A phenylalanine on a helix of the target, flanked by binder side chains, is the landmark of this site on RF_1158, a putative ankyrin repeat protein from Rickettsia felis. The binder is a 92-residue minibinder. All structures and outcomes here are model predictions, so experiments could tell a different story.

Target sequence: MNDPKQIEKLYKLIAAGEGFNPNSPLGSMMVETQALTKKFAVISFFGAVEKRELDMIKTFVEKGEIDINVKNLVPQGLILTRPTTALGIAIAQGNSEEVIKYLLANGADPKLAFDDFKKSANIDGINQLIKIAPDMIACRKKYMNLNN

Starting binder: PKVSLIIRAAPPVLDKRALRLLRQLEEIGGKEAEEIALDFANLHINIERGMKRIPKINKDKRERERFIRFLREILERLFKILEKEIEELRRQ

The predicted pose of the binder on its target:
């Protein structure tokens, strides 16, 4: 039976990456490959944020390929670099006004960036965050009172 | 599905090594060979599609080359596992 529709239907099933046995030798490799592909998507998304490539950022967010609040995969350095969200990166690097506005409009949570800036004692990051998300004024006041 | 149908459904990206191994599975036949062929085709196609997508989602040359290298390493492991599975089927 060589029906072209059967061949195409089988190809689509094969290409979907579903229905495999995750416990078989080949199936466990499929699970590993899916995990690596997701990791690369996160790396690529943060690359676009760092380079301020707004069209690429929109593509990631609009296709649902990435959680907009995912933390970057940069290894935590001793005390100099900490994982944070795309919003946190955009604020910390500066000159990212269009990217910041886009991220906020599409569900980026400023509280996550605030918490990361608090953990690293990045006062400049907190102050920049408040300029674009005034809701964080209350969080800063609470943070400063605790440190007094 | 029969291995012959799986071979025909696979895209033209399958190389000579992959086709040789799939034809060995076709020669062995049976349900276990069919299941192994399906899982192999599934994984191989998804690795190749992943490598094609890398330039479209990432403009950094070093990052692209690194991830392509990872996928090629996974692909080599895939071939080794498939060869091992074929040897086991032939001993049965």
């Amino acid at each position: 039976m060589n029906d072209p529709k059967q061949i195409e239907k089988l190809y689509k099933l094969i290409a979907a990456g579903e229905g495999f046995n995750p416990n078989s030798p080949l199936g466990s490799m499929m699970v590993e490959t899916q995990a690596l592909t997701k990791k690369f998507a996160v790396i690529s998304f943060f690359g676009a944020v760092e380079k301020r490539e707004l069209d690429m950022i929109k593509t990631f967010v609009e296709k649902g390929e990435i959680d907009i609040n995912v933390k970057n995969l940069v290894p935590q350095g001793l005390i100099l670099t900490r994982p944070t969200t795309a919003l946190g990166i955009a604020i910390a690097q500066g000159n990212s006004e269009e990217v910041i506005k886009y991220l906020l409009a599409n569900g980026a949570d400023p509280k996550l960036a605030f918490d990361d800036f608090k953990k690293s004692a990045n006062i400049d990051g907190i102050n920049q965050l408040i300029k674009i998300a005034p809701d964080m004024i209350a969080c800063r006041k609470k943070y400063m009172n605790l440190n007094n | 599905p029969k291995v012959s149908l799986i071979i025909r459904a696979a895209p033209p990206v399958l190389d000579k090594r992959a086709l040789r191994l799939l034809r060995q599975l076709e020669e062995i036949g049976g349900k276990e060979a069919e299941e192994i062929a399906l899982d192999f085709a599934n994984l191989h196609i998804n690795i190749e599609r992943g490598m094609k997508r890398i330039p479209k989602i990432n403009k950094d040359k070093r990052e692209r080359e690194r991830f392509i290298r990872f996928l090629r390493e996974i692909l080599e492991r895939l071939f080794k596992i498939l060869e091992k599975e074929i040897e086991e089927l032939r001993r049965q």

That phenylalanine is target F40, met by binder I54, I57, N58 and F67. Elsewhere, the binder's helix 1 lies against target L10 and Y11, helix 3 crosses target I14, M29 and M30, and helix 4 reaches target L26 and L36. Each trial edits the incumbent, meaning the best design so far.

## Trial 1: A9I+P55K

Binder A9, in helix 1, rests against target L10 and Y11, while P55, in helix 3, has no consistent contact. The variant is predicted to bind far more loosely than the incumbent and is dropped. It has no reliably placed complex to inspect. A branched isoleucine may crowd a spot that suits alanine, or replacing the proline may reshape helix 3.

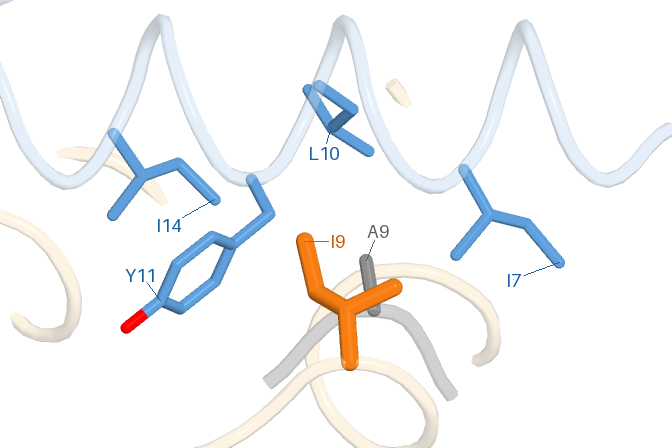
A9I, with the old side chain in gray, the new one in orange, and target I7, L10, Y11 and I14 in blue. The close-ups each come from a single predicted structure, whose polar contacts are dashed; some don't hold up in repeat predictions, and the text doesn't count them.

## Trial 2: A9L+A41L

Both binder alanines touch the target: A9 at L10 and Y11, and A41, in helix 3, at I14. The pair leaves a much weaker predicted binder, so the start remains the incumbent. Again the binder's placement is uncertain. Both variants that enlarge position 9 fare badly, which suggests limited room, though neither tests it alone.

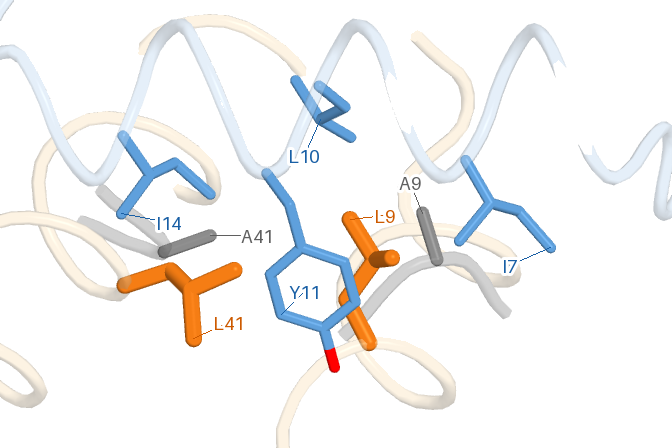
A9L+A41L beside target I7, L10, Y11 and I14.

## Trial 3: F70Q

Binder F70 sits in helix 4 without a lasting target contact. With F70Q, predicted binding improves, and the edit is carried forward. Q70 lies against target L36, as binder L71 now does, and binder I74 reaches target E32. The slimmer, flexible glutamine may let helix 4 settle more closely against the target.

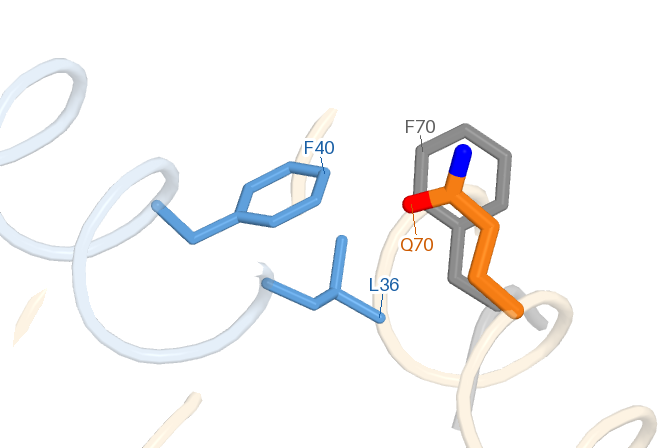
F70Q with target L36 and F40.

## Trial 4: L43H

Binder L43, in helix 3, nestles among target M29, M30 and T33. The prediction is far looser binding than the incumbent's, so leucine stays. No dependable binding arrangement emerges. Methionines make a pliable, greasy surface that suits leucine, and a polar imidazole probably pays to shed water there without finding good hydrogen-bond partners.

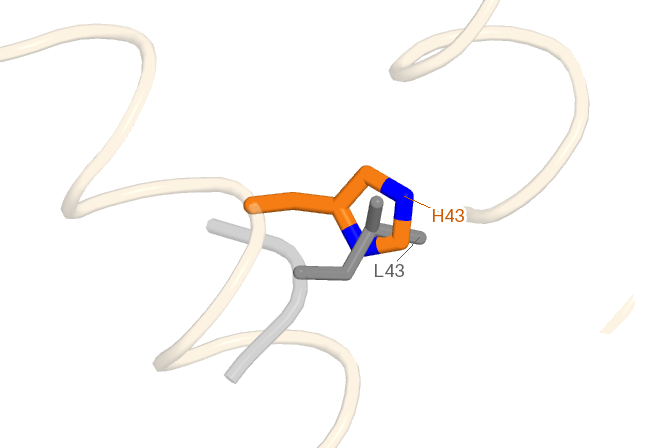
L43H, with the previous binder overlaid on the new pose and no target residue near enough to draw.

## Trial 5: D39M

Binder D39, in helix 3, touches target L26. D39M probably leaves a weaker binder in the model and is not kept. Methionine reaches target F20 as well as L26, but binder N42 loses its hydrogen bond to the target G17 backbone and its contact with M30. The extra bulk may disturb the fit along this target loop.

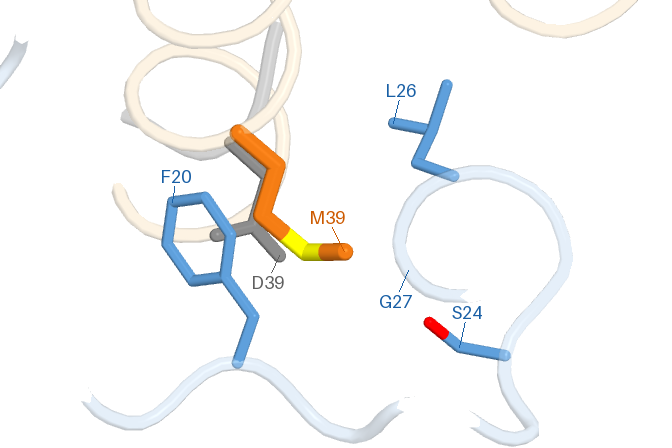
D39M with target F20, S24, L26 and G27.

## Trial 6: I57L+Q70Y

Binder I57, at the end of helix 3, contacts target S44 and F60, and Q70 contacts target L36. With both edits, predicted binding weakens sharply, and the incumbent stands. L57 keeps target F60 but trades S44 for M56 and E65. Y70 still touches target L36, while binder L71 no longer does. A ring at position 70 may obstruct helix 4, consistent with trial 3, but I57L could also be responsible.

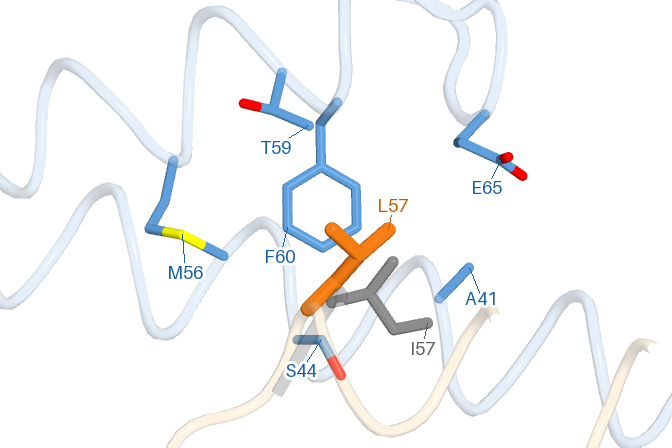
I57L among target S44, M56, F60 and E65.

## Trial 7: D39E+L43H

Binder D39 borders target L26, and L43 fills the target patch of M29, M30 and T33. This variant is expected to bind far more loosely than the incumbent and is discarded. Its placement is too uncertain to read contacts from. L43H alone is enough for such a loss, so this says little about glutamate at position 39.

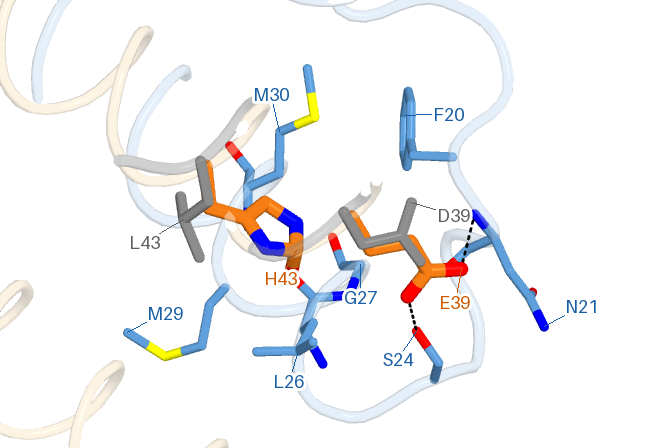
D39E+L43H near target F20, S24, L26, M29 and M30.

## Trial 8: P11D+K56W

Binder P11, in helix 1, leans on target Y11, while K56, in helix 3, only grazes target M56. The edits leave a weaker predicted binder, and neither is kept. D11 has no regular target contact, and W56 gains no more purchase than lysine had. Losing the proline's contact with the tyrosine ring is a plausible cost, though the two edits cannot be separated.

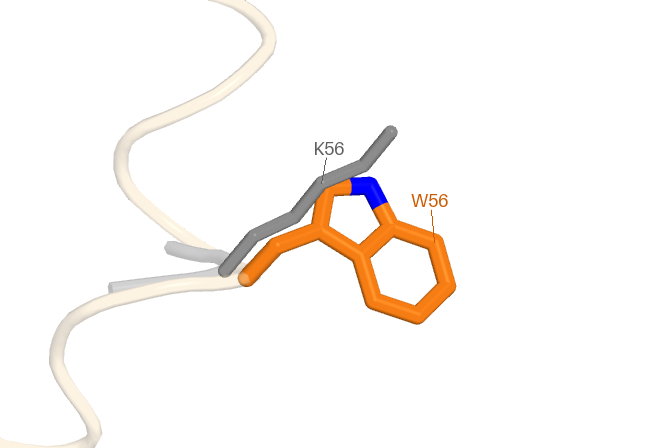
K56W, with no target residue within drawing range.

## Trial 9: N42V+R64V

Binder N42, in helix 3, touches target I14 and M30 and hydrogen-bonds to the G17 backbone. Binder R64, in helix 4, has no settled partner. With N42V+R64V, computed binding holds steady, and the incumbent is retained. V42 meets target I14, G17 and F20, and V64 brushes target F40. Nonpolar packing, plus new hydrogen bonds from binder D39 to target N21 and S24, may offset the lost bond.

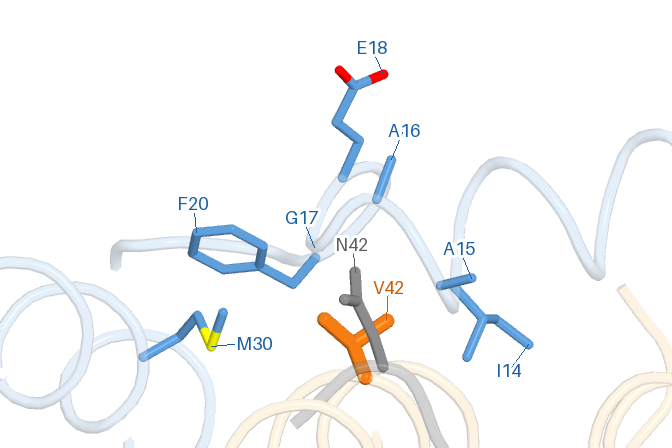
N42V with target I14, G17, F20 and M30.

## Trial 10: I45V+I81E

Binder I45, in helix 3, sits against target A15, and I81, in helix 4, skims target P25, L26 and M29. The variant is predicted to bind more tightly and becomes the incumbent. V45 rests on target I14, E81 makes fuller contact with target P25, L26 and M29, and binder D39 gains a hydrogen bond to target S24. Valine may fit more compactly, and glutamate may lay its methylenes on the patch while its charge stays in water. Either edit could supply the gain.

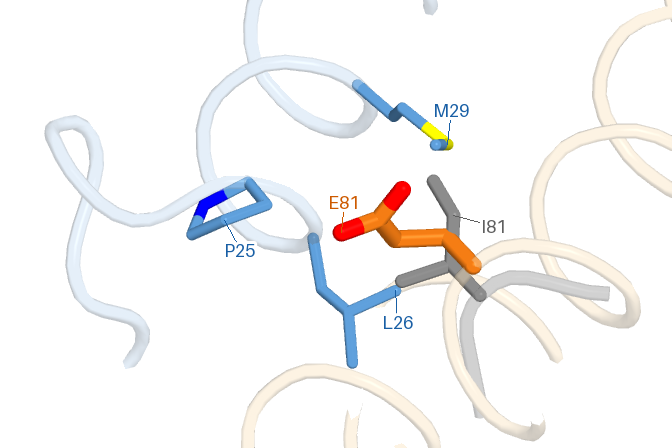
I81E with target P25, L26 and M29.

## Trial 11: I54A+R64V

Binder I54, in helix 3, presses on target F40, while R64 still lacks a stable contact. I54A+R64V leaves a stronger predicted binder, and both edits carry forward. A54 keeps the contact with target F40, and V64 just reaches the same residue. Smaller side chains may give the ring room, but the contacts alone don't explain the gain. R64V also appears in the neutral trial 9, though never alone.

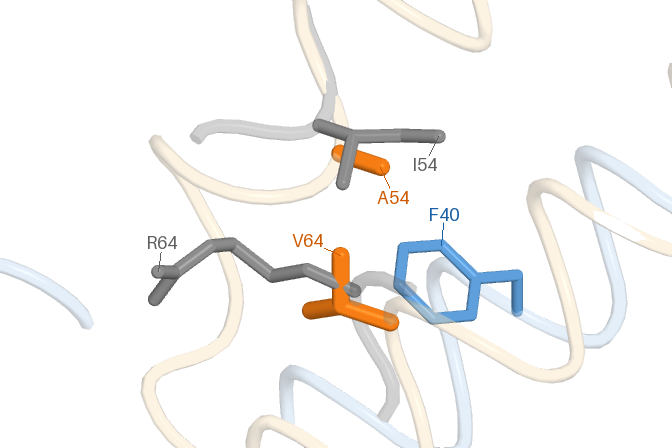
I54A+R64V around target F40.

## Trial 12: N42F+R49F

Binder N42 now touches target I14 and F20 and hydrogen-bonds to the E18 backbone. R49, further along helix 3, bonds to the backbone of target A15. With both edits, predicted binding is about unchanged, so they are not adopted. F42 contacts target Y11, I14, F20 and M30, and F49 contacts target I7 and Y11. Contacts around helix 1 also shift, suggesting a rearranged interface that trades hydrogen bonds for nonpolar burial.

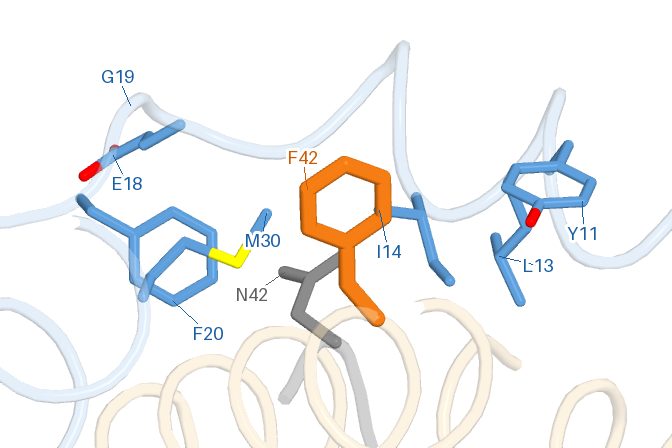
N42F with target Y11, I14, F20 and M30.

## Trial 13: F40I

The binder's own F40, in helix 3, makes only glancing contact with target L26. The variant is predicted to be on par with the incumbent, which stays. Isoleucine is just as marginal against target L26, so this position probably contributes little directly.

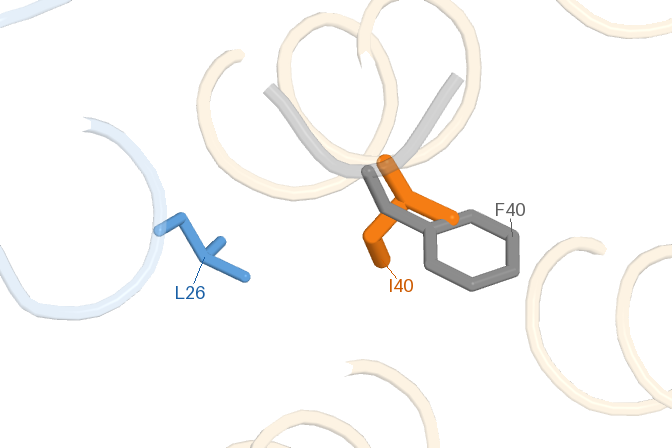
Binder F40I beside target L26.

## Trial 14: R49K

Binder R49 donates a hydrogen bond to the target A15 backbone. R49K leaves an equally good binder in the model and is not taken up. Lysine loses the bond and scarcely reaches target A15. Together with trial 12, this suggests the bond is dispensable.

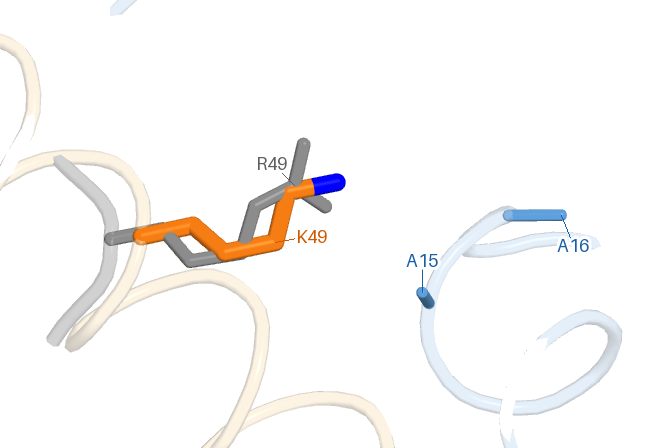
R49K with target A15 and A16.

## Trial 15: I74L

Binder I74, in helix 4, lies against target E32. With I74L, modelled binding holds steady, and isoleucine is retained. Leucine extends to target T33 and L36 as well, while the salt bridge from binder K59 to target E53 disappears. These changes may cancel out.

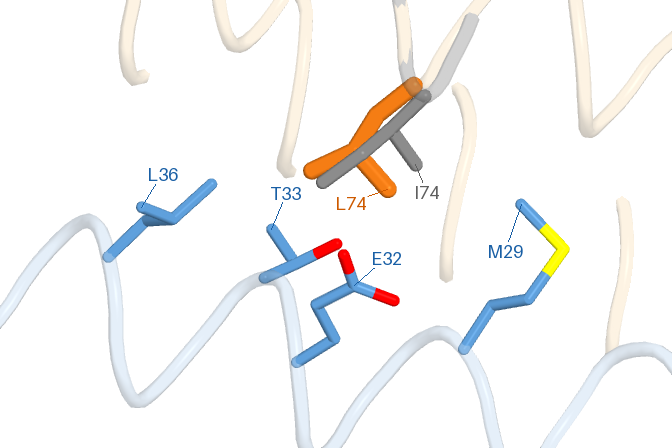
I74L with target M29, E32, T33 and L36.

## What the target wants

The best design overall comes from trial 11. It carries I45V+I54A+R64V+F70Q+I81E and is predicted to bind far better than the start, with a confidently modelled interface.

Final binder: PKVSLIIRAAPPVLDKRALRLLRQLEEIGGKEAEEIALDFANLHVNIERGMKRAPKINKDKREVERFIRQLREILERLFKELEKEIEELRRQ

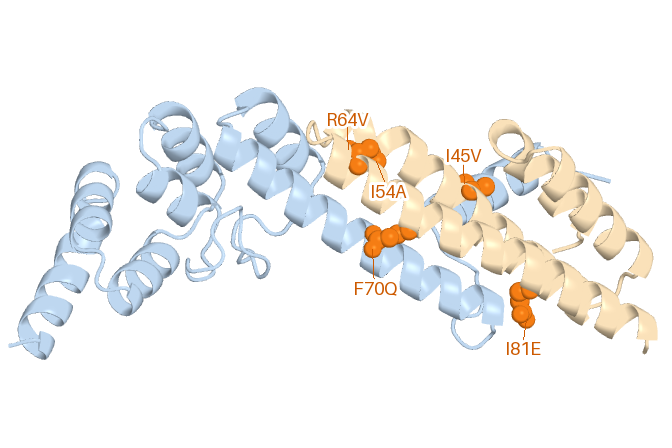
The whole final complex, with the target in pale blue, the binder in pale orange, and side chains that differ from the start as orange spheres.

The predictions favor a largely nonpolar interface of modestly sized side chains. Binder L43, against target M29, M30 and T33, is the clearest requirement. Binder A9 fits beside target L10 and Y11, and binder L38, A41 and V45 cover target I14. Around target F40, the favored set is a small A54, a hydrophobic I57 and F67, and V64 at the edge. Helix 4 does well with flexible polar residues that can also pack, namely Q70 on target L36 and E81 on target P25, L26 and M29. Of the retained edits, only F70Q is tested alone.

Polar links complete the interface: binder D39 to target N21 and S24, N58 to target S44, and salt bridges from binder R53, K59 and R77 to target E65, E53 and E32, respectively. Binder positions 40, 42, 49 and 74 tolerate the replacements tried.

The predictions argue against histidine at binder position 43, aromatic rings at 70 and probably methionine at 39. Paired edits also suggest caution about enlarging A9 or replacing P11, P55 or I57.